# Antibody substitutions against a dodecin domain-containing protein

The target is a bacterial dodecin domain-containing protein.

Target sequence: MKDKKKKKSKDEVISAASATESSGSVGSVARVTEIIASSPTSFEDAVAVGVARACKTLQNVTGAWVQDQKVDVADGKITAFRVNLKVTFILND

Starting antibody Fv, numbered sequentially along each chain: VH: QVQLQESGPGLVKPSQTLSLTCSFSGFSLSNFFVGFGWIRQPSGKGLEWLAHIRGTGTIMYNPSLKSRLTISKDTSKNQVSLKITSVTAADTAVYFCARMILTNPGYPSWGQGTLVTVSS VL: DIQMTQSTSSLSASVGDRVTITCRASQSINDDLNWYQQKPGKAVKLLIYWANKLQSGVPSRFSGSGSGTDYTLTISSLQQEDFATYFCQQDYTGPSTFGQGTKLEIK

A model of the two together, with the target as the first chain:
Amino acid sequence: MKDKKKKKSKDEVISAASATESSGSVGSVARVTEIIASSPTSFEDAVAVGVARACKTLQNVTGAWVQDQKVDVADGKITAFRVNLKVTFILND
Amino acid sequence: QVQLQESGPGLVKPSQTLSLTCSFSGFSLSNFFVGFGWIRQPSGKGLEWLAHIRGTGTIMYNPSLKSRLTISKDTSKNQVSLKITSVTAADTAVYFCARMILTNPGYPSWGQGTLVTVSS
Amino acid sequence: DIQMTQSTSSLSASVGDRVTITCRASQSINDDLNWYQQKPGKAVKLLIYWANKLQSGVPSRFSGSGSGTDYTLTISSLQQEDFATYFCQQDYTGPSTFGQGTKLEIK
């Protein structure tokens, strides 16, 4: 079950033809896409949400880099934990 | 093997607090993607989602019942609990716990359910 | 809150039939739609998630389709063990909600 207030990840396509996550006899190509995810609870939860959303539409997700962490603040309280993720997935041949 | 088992009081008097426990085995709570939900089904009726808690600690309640619900987890006992305060006959139902995984959503694993009857 | 409607409460069919069960959401749910099977005395079983993804261990005769507000569960060749009640669930926003169920009975 999803939380009732959940900021959707923002997909941003980055063309990165030189990135490789594995090597083998035939080689493979990975693509990196940038997303932003948020959580009312923690950065760890925001990462989990972002990766889960990426797995809904992308095949062969192998990892993600946490590029940035930010918080939203209102009335002296943290209201959201945001992560900027660069998600790596292997292109199908 | 993932297993979930609900336990509850069977019979609760009106105005009391209903306490339910879900005991589980076969997976790790250290997985950021794991969560637990409570769902109930009154006799001859549909399913009503009540609450969930993620391994990261994020909690969500059904807004129509939020003031009466408390969900919690105890990682040392492999348990998730639900309390419902001020019960009435409308709370009579079979109560299920279920495990979710964010990357494969829905509830792939459910307990067998435990009947709770609210009666004077 | 998003209401989920299964317009057919009960459906009769024979072993070998192709069966279709429908589910409609009160607003678009972006394929966040799951299908479940419930039999008396047994744990509820997830069949389909994200509208059309088959859960591990579920026979391939089950499939899901649809988008937006209209979703369908299909059983391509009904088996004896498939007689049960089927629920849809949205998992898009707000409290998760279930359809009221469709009971599949022996004709």
């Amino acid at each position: 079950m999803k939380d009732k207030k959940k900021k959707k990840s923002k997909d941003e396509v980055i063309s990165a033809a030189s990135a490789t996550e594995s090597s083998g006899s035939v080689g493979s190509v990975a693509r990196v896409t940038e997303i932003i995810a948020s959580s009312p609870t923690s950065f760890e939860d925001a990462v989990a949400v972002g990766v889960a959303r990426a797995c809904k539409t992308l095949q062969n997700v192998t990892g993600a880099w946490v590029q940035d962490q930010k918080v939203d603040v209102a009335d002296g309280k943290i209201t959201a934990f945001r992560v900027n993720l660069k998600v790596t997935f292997i292109l199908n041949d | 093997q993932v297993q979930l088992q609900e336990s509850g009081p069977g019979l609760v008097k009106p105005s009391q607090t209903l306490s339910l426990t879900c005991s589980f085995s076969g997976f790790s709570l250290s997985n950021f993607f794991v969560g637990f939900g409570w769902i109930r089904q009154p006799s001859g009726k549909g399913l009503e989602w009540l609450a969930h808690i993620r391994g990261t600690g994020t909690i969500m309640y059904n807004p129509s019942l939020k003031s009466r619900l408390t969900i919690s987890k105890d990682t040392s006992k492999n348990q998730v609990s639900l309390k419902i305060t001020s019960v009435t006959a409308a709370d009579t139902a079979v109560y299920f716990c279920a495990r979710m995984i964010l990357t494969n959503p829905g509830y792939p694993s459910w307990g067998q359910g435990t009947l709770v009857t609210v009666s004077s | 809150d998003i209401q989920m409607t299964q317009s057919t409460s009960s459906l009769s069919a024979s072993v070998g039939d192709r069966v279709t069960i429908t589910c409609r959401a009160s607003q678009s749910i972006n394929d966040d739609l799951n299908w479940y099977q419930q039999k008396p005395g047994k744990a509820v079983k997830l069949l389909i998630y994200w509208a059309n993804k088959l859960q591990s261990g579920v026979p391939s005769r089950f499939s899901g389709s649809g988008s937006g507000t209209d979703y369908t569960l299909t059983i391509s060749s009904l088996q004896q063990e498939d007689f049960a009640t089927y629920f849809c669930q949205q998992d898009y926003t707000g409290p998760s909600t279930f359809g009221q169920g469709t009971k599949l009975e022996i004709k």

All structures and outcomes here come from computed models of the interface, not from measurements.

## 1. Heavy G35E

Q: The starting antibody is our template, the design to beat. Its heavy G35, in CDR-H1, has no steady contact with the target. What would you expect G35E to do to binding, if anything?

A: It is predicted to weaken it, so we keep glycine. The mutant cannot be placed reliably on the target. Perhaps this site lacks room for a charged side chain, but the contacts offer no explanation.

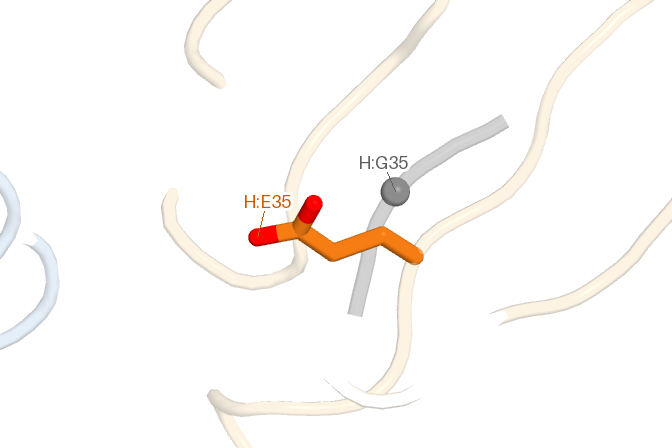
Heavy G35E, with no target residue near enough to draw; close-ups show old side chains in gray, new ones in orange and target residues in blue. Only one of the repeated predictions is pictured each time, with dashes for its possible hydrogen bonds; the text counts only contacts that most of the models share.

## 2. Heavy R54Y

Q: Heavy R54, in CDR-H2, forms salt bridges with target D3 and D45. What happens to binding in the R54Y mutant?

A: Predicted binding goes down, and arginine stays. The mutant's position is uncertain, but neutral tyrosine cannot form salt bridges, which probably accounts for the loss.

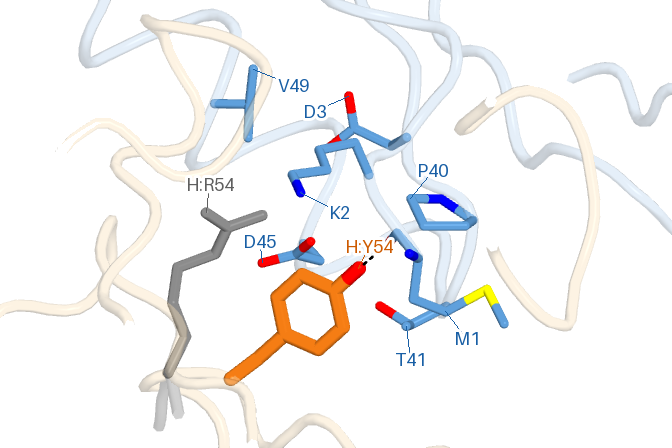
Heavy R54Y, with target residues including D3, T41 and D45.

## 3. Heavy Y107T

Q: Heavy Y107, in CDR-H3, only grazes target M1. Would Y107T help or hurt the interaction?

A: Hurt, by prediction, so the template stands. No dependable binding arrangement emerges. So faint a contact hardly explains this; the ring may instead support the antibody's own loop.

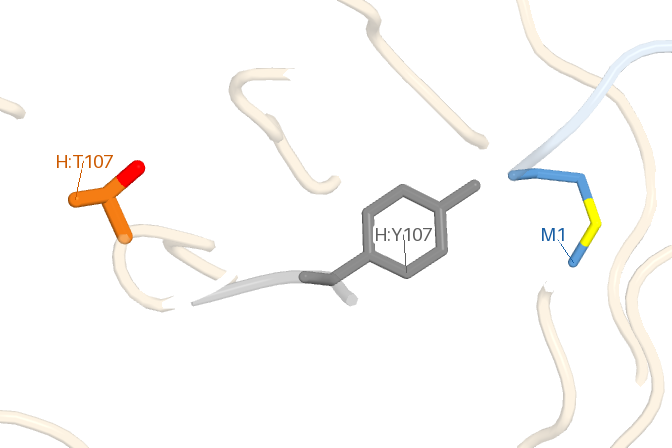
Heavy Y107T overlaid on the template's pose, beside target M1.

## 4. Heavy T58H

Q: Heavy T58, in CDR-H2, hydrogen-bonds to target T41 and D45. What would you expect from T58H?

A: Expect stronger binding; this mutant becomes the template. The pose shifts, and histidine keeps a hydrogen bond to target T41 while packing against P40, T41 and D45. Its broad, polar ring seems to more than repay the lost hydrogen bond to D45.

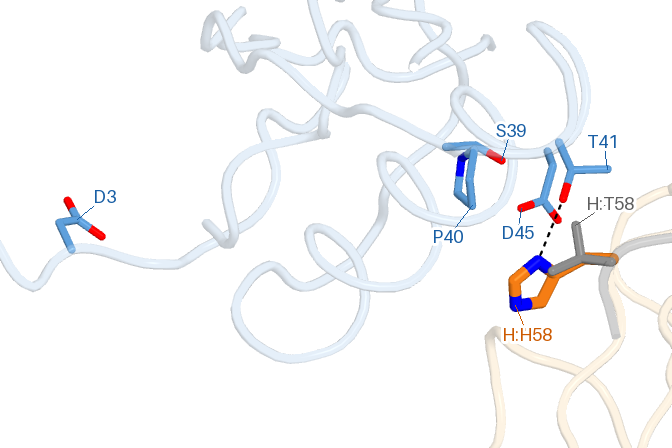
Heavy T58H, with target residues including P40, T41 and D45.

## 5. Heavy L102Y and light D32I

Q: Heavy L102, in CDR-H3, rests against target A48, while light D32, in CDR-L1, forms a salt bridge with target K56. In brief, what is the expected effect of heavy L102Y with light D32I?

A: The pair is expected to diminish binding greatly, and we keep neither. The model finds no convincing placement. Isoleucine cannot pair with a charge, and tyrosine may crowd the target helix, but we cannot divide the blame.

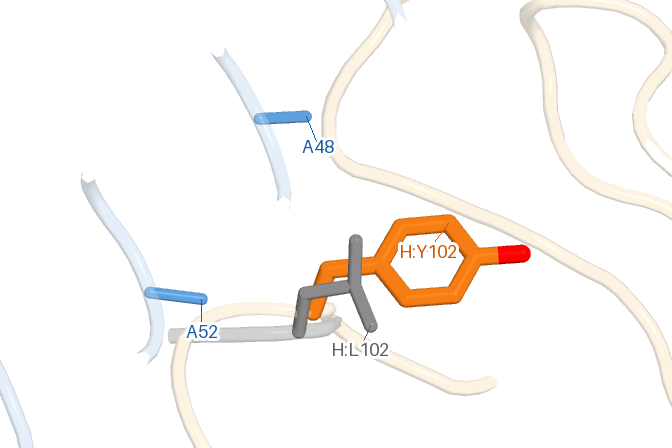
Heavy L102Y overlaid on the template's pose, with target A48 and A52.

## 6. Heavy F32L

Q: Heavy F32, in CDR-H1, lies against target E44. Compare the F32L mutant with the template: which is predicted to bind more tightly?

A: Neither; they look about equivalent, so the template is unchanged. The pose shifts, yet leucine still leans on target E44. Apparently this contact does not require an aromatic ring.

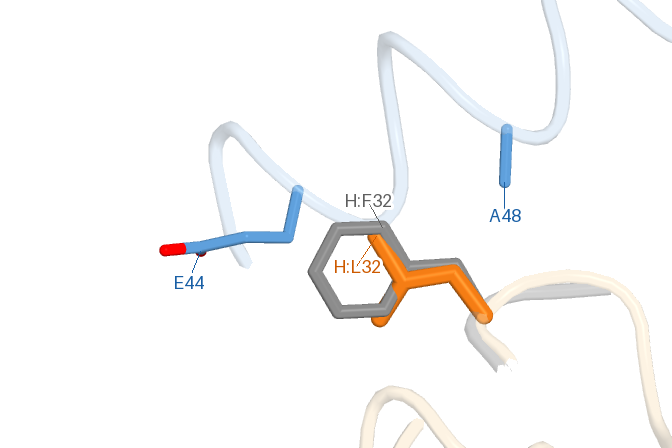
Heavy F32L, with target E44 and A48.

## 7. Heavy H58T and heavy L102V

Q: Heavy H58 packs against target P40, T41 and D45 and hydrogen-bonds to T41; heavy L102 touches target A48. What would you expect H58T and L102V together to do?

A: They are predicted to weaken binding sharply, and both are dropped. The mutant has no trustworthy pose. Restoring threonine presumably gives back the earlier gain, and the shorter valine may fall short of the helix, though its share is not isolated.

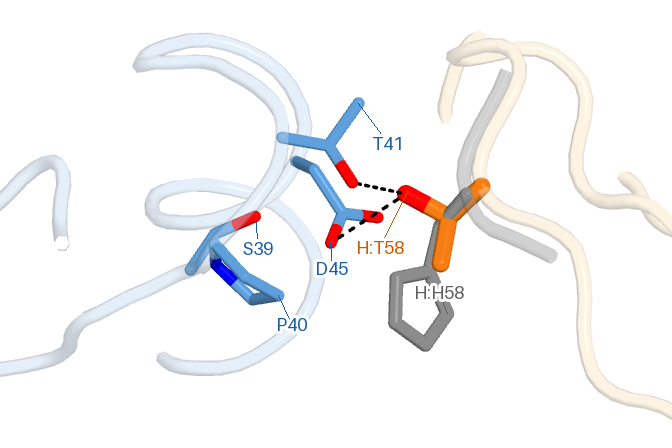
Heavy H58T, with target S39, P40, T41 and D45.

## 8. Heavy L102F

Q: Now heavy L102, which sits against target A48, changes alone. What happens to binding with L102F?

A: It falls in the prediction, so leucine remains. The model cannot settle on a placement. Being hydrophobic is apparently not enough here, and a rigid ring may fit the space less well than leucine.

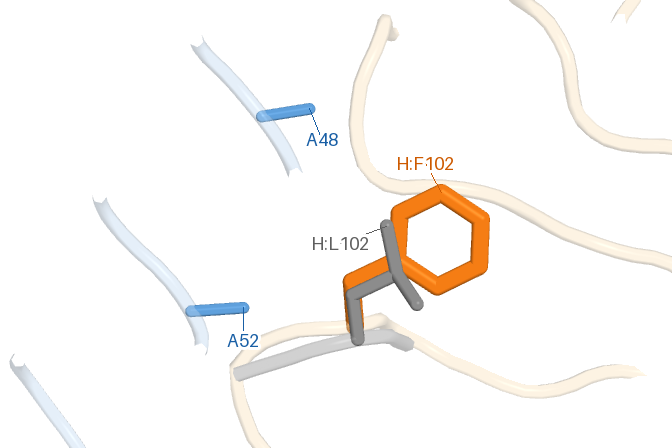
Heavy L102F overlaid on the template's pose, with target A48 and A52.

## 9. Heavy F32R

Q: Return to heavy F32 and its packing against target E44. Would F32R help or hurt?

A: Hurt, and badly, according to the prediction; the template stands. We might imagine a salt bridge to the glutamate, but no reliable pose supports one. Since leucine is tolerated, this site probably prefers nonpolar packing to a long, charged side chain.

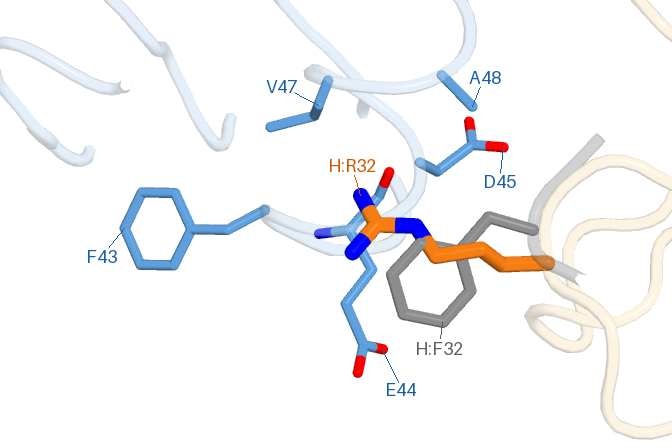
Heavy F32R overlaid on the template's pose, with target residues including E44, D45 and A48.

## 10. Heavy L102M and light W50R

Q: Heavy L102 meets target A48, and light W50, in CDR-L2, lies across target C55 and K56. What would you expect from heavy L102M with light W50R?

A: Expect much weaker binding, so neither is carried forward. The mutant's contacts are too uncertain to read. Arginine removes a broad ring and may repel target K56, although methionine could also contribute.

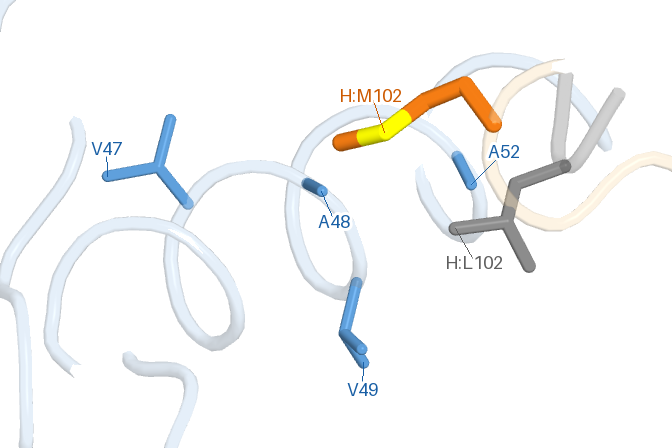
Heavy L102M overlaid on the template's pose, with target V47, A48, V49 and A52.

## 11. Light N30D

Q: Light N30, in CDR-L1, makes a backbone hydrogen bond with target K56. A short answer, please: what is the expected effect of N30D?

A: It is expected to enhance binding greatly, and this mutant becomes the template. The pose shifts, the backbone hydrogen bond survives, and aspartate adds a salt bridge to target K56. The likely benefit is a complementary charge with almost no change in size.

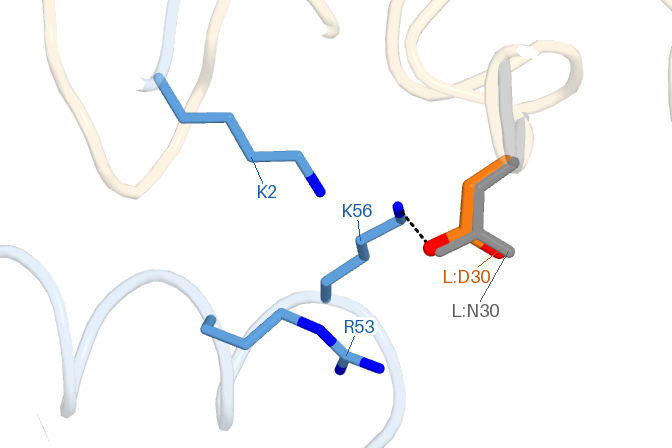
Light N30D, with target K2, R53 and K56.

## 12. Light D32H

Q: In this template, light D32 forms salt bridges with target K2 and K56. Which should bind more tightly, the D32H mutant or the template?

A: The template, by a wide predicted margin, so aspartate stays. Histidine manages only a hydrogen bond to target K56, and light W50 loses its contact with target C55. A mostly neutral ring seems a poor replacement for a negative charge beside these lysines.

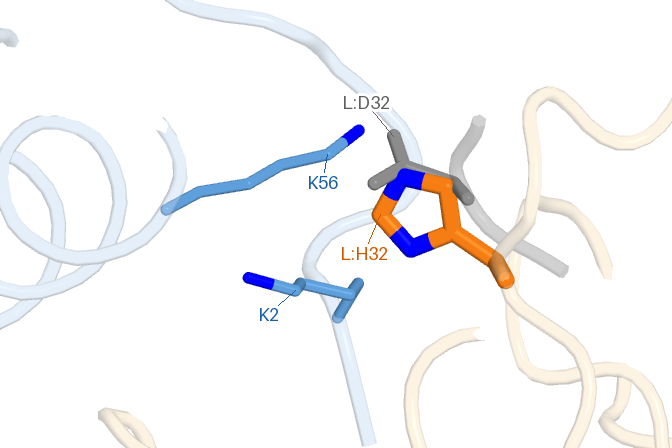
Light D32H, with target K2 and K56.

## 13. Heavy F32I and heavy P108S

Q: Heavy F32 still rests on target E44, while heavy P108, in CDR-H3, has no consistent target contact. What would you expect F32I with P108S to do, if anything?

A: They are predicted to strengthen binding greatly, and both enter the template. In a shifted pose, isoleucine reaches target A48 as well as E44, while heavy L102 loses its contact with A48. Serine makes no steady contact either. Isoleucine's branched shape may suit the helix, and serine may let the loop relax, but neither substitution is tested alone.

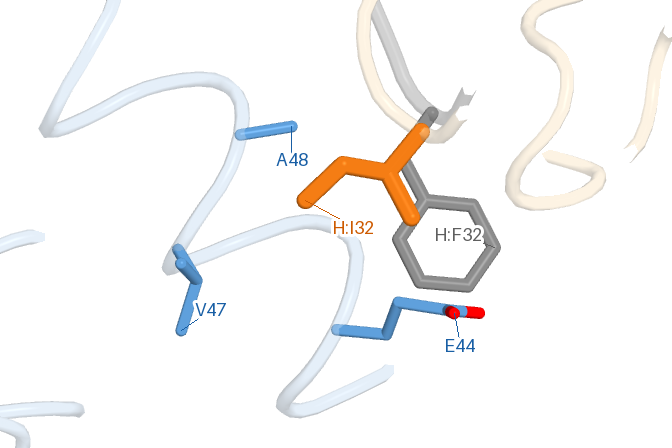
Heavy F32I, with target E44, V47 and A48.

## 14. Heavy R54H

Q: Heavy R54 now forms its salt bridge with target D45 alone. What happens to binding with R54H?

A: Computed binding goes down, so we retain arginine. The pose shifts, and histidine hydrogen-bonds to target D45 in place of the salt bridge. Together with the tyrosine mutant, this suggests that the positive charge matters.

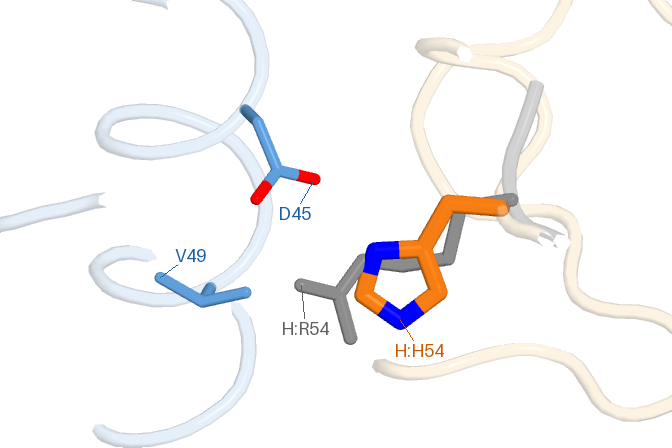
Heavy R54H, with target D45 and V49.

## 15. Heavy F33L and light W50L

Q: Heavy F33, in CDR-H1, covers target A48 and V51, and light W50 covers target C55 and K56. Would heavy F33L with light W50L help or hurt?

A: Hurt, with a large predicted loss, so both rings stay. The pose shifts, leaving heavy L33 touching only target A48 and light L50 only target K56. The smaller side chains probably span too little of the helix, though we cannot say which costs more.

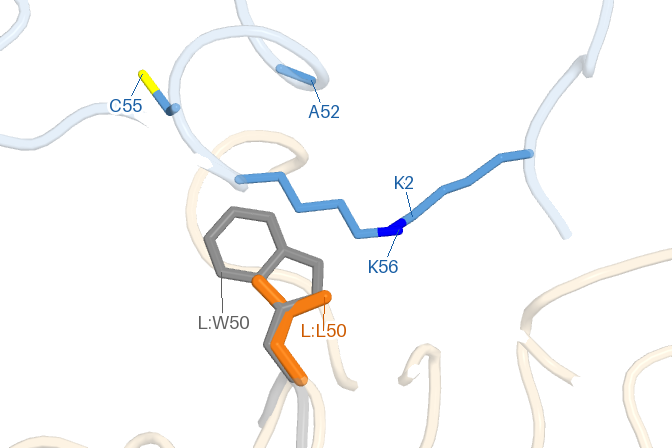
Light W50L, with target K2, A52, C55 and K56.

## What the target wants from a binder

The best design overall is mutant 13, carrying heavy F32I, T58H and P108S and light N30D. Its interface is confidently modelled, and its predicted binding is far better than the starting antibody's.

Final sequence: VH: QVQLQESGPGLVKPSQTLSLTCSFSGFSLSNIFVGFGWIRQPSGKGLEWLAHIRGTGHIMYNPSLKSRLTISKDTSKNQVSLKITSVTAADTAVYFCARMILTNPGYSSWGQGTLVTVSS VL: DIQMTQSTSSLSASVGDRVTITCRASQSIDDDLNWYQQKPGKAVKLLIYWANKLQSGVPSRFSGSGSGTDYTLTISSLQQEDFATYFCQQDYTGPSTFGQGTKLEIK

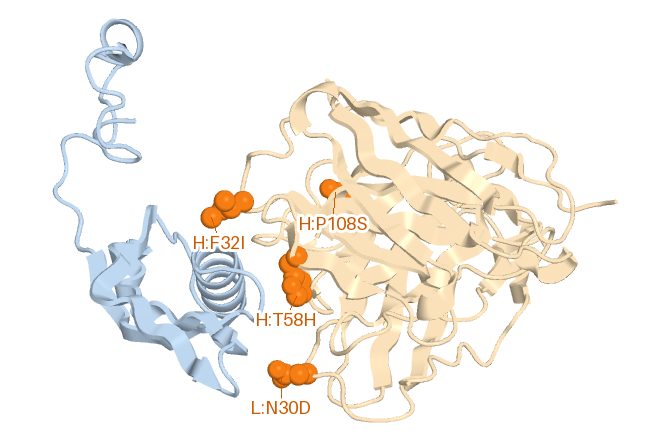
The whole final complex, with the target pale blue, the antibody pale orange and the side chains that differ from the start as orange spheres.

The predictions favor nonpolar packing along the target helix from E44 to K56, with complementary charges at either end. At the acidic end, they favor arginine at heavy 54 and a hydrogen-bonding threonine at heavy 56, both facing target D45, plus histidine at heavy 58 against target P40 and T41. At the basic end, they favor aspartates at light 30 and 32 beside target K56, with a broad aromatic ring at light 50.

In between, the favored design lays heavy I32 and F33 across target E44, A48 and V51, and heavy T103 against target A52 and C55. The isoleucine is best kept with heavy S108, since their gain is seen only together.

The predictions argue against neutralizing heavy 54 or light 32, placing arginine at heavy 32 or glutamate at heavy 35, and shrinking heavy F33 and light W50 together. They also discourage heavy L102F and Y107T, a reminder that residues with little target contact are not necessarily free to change.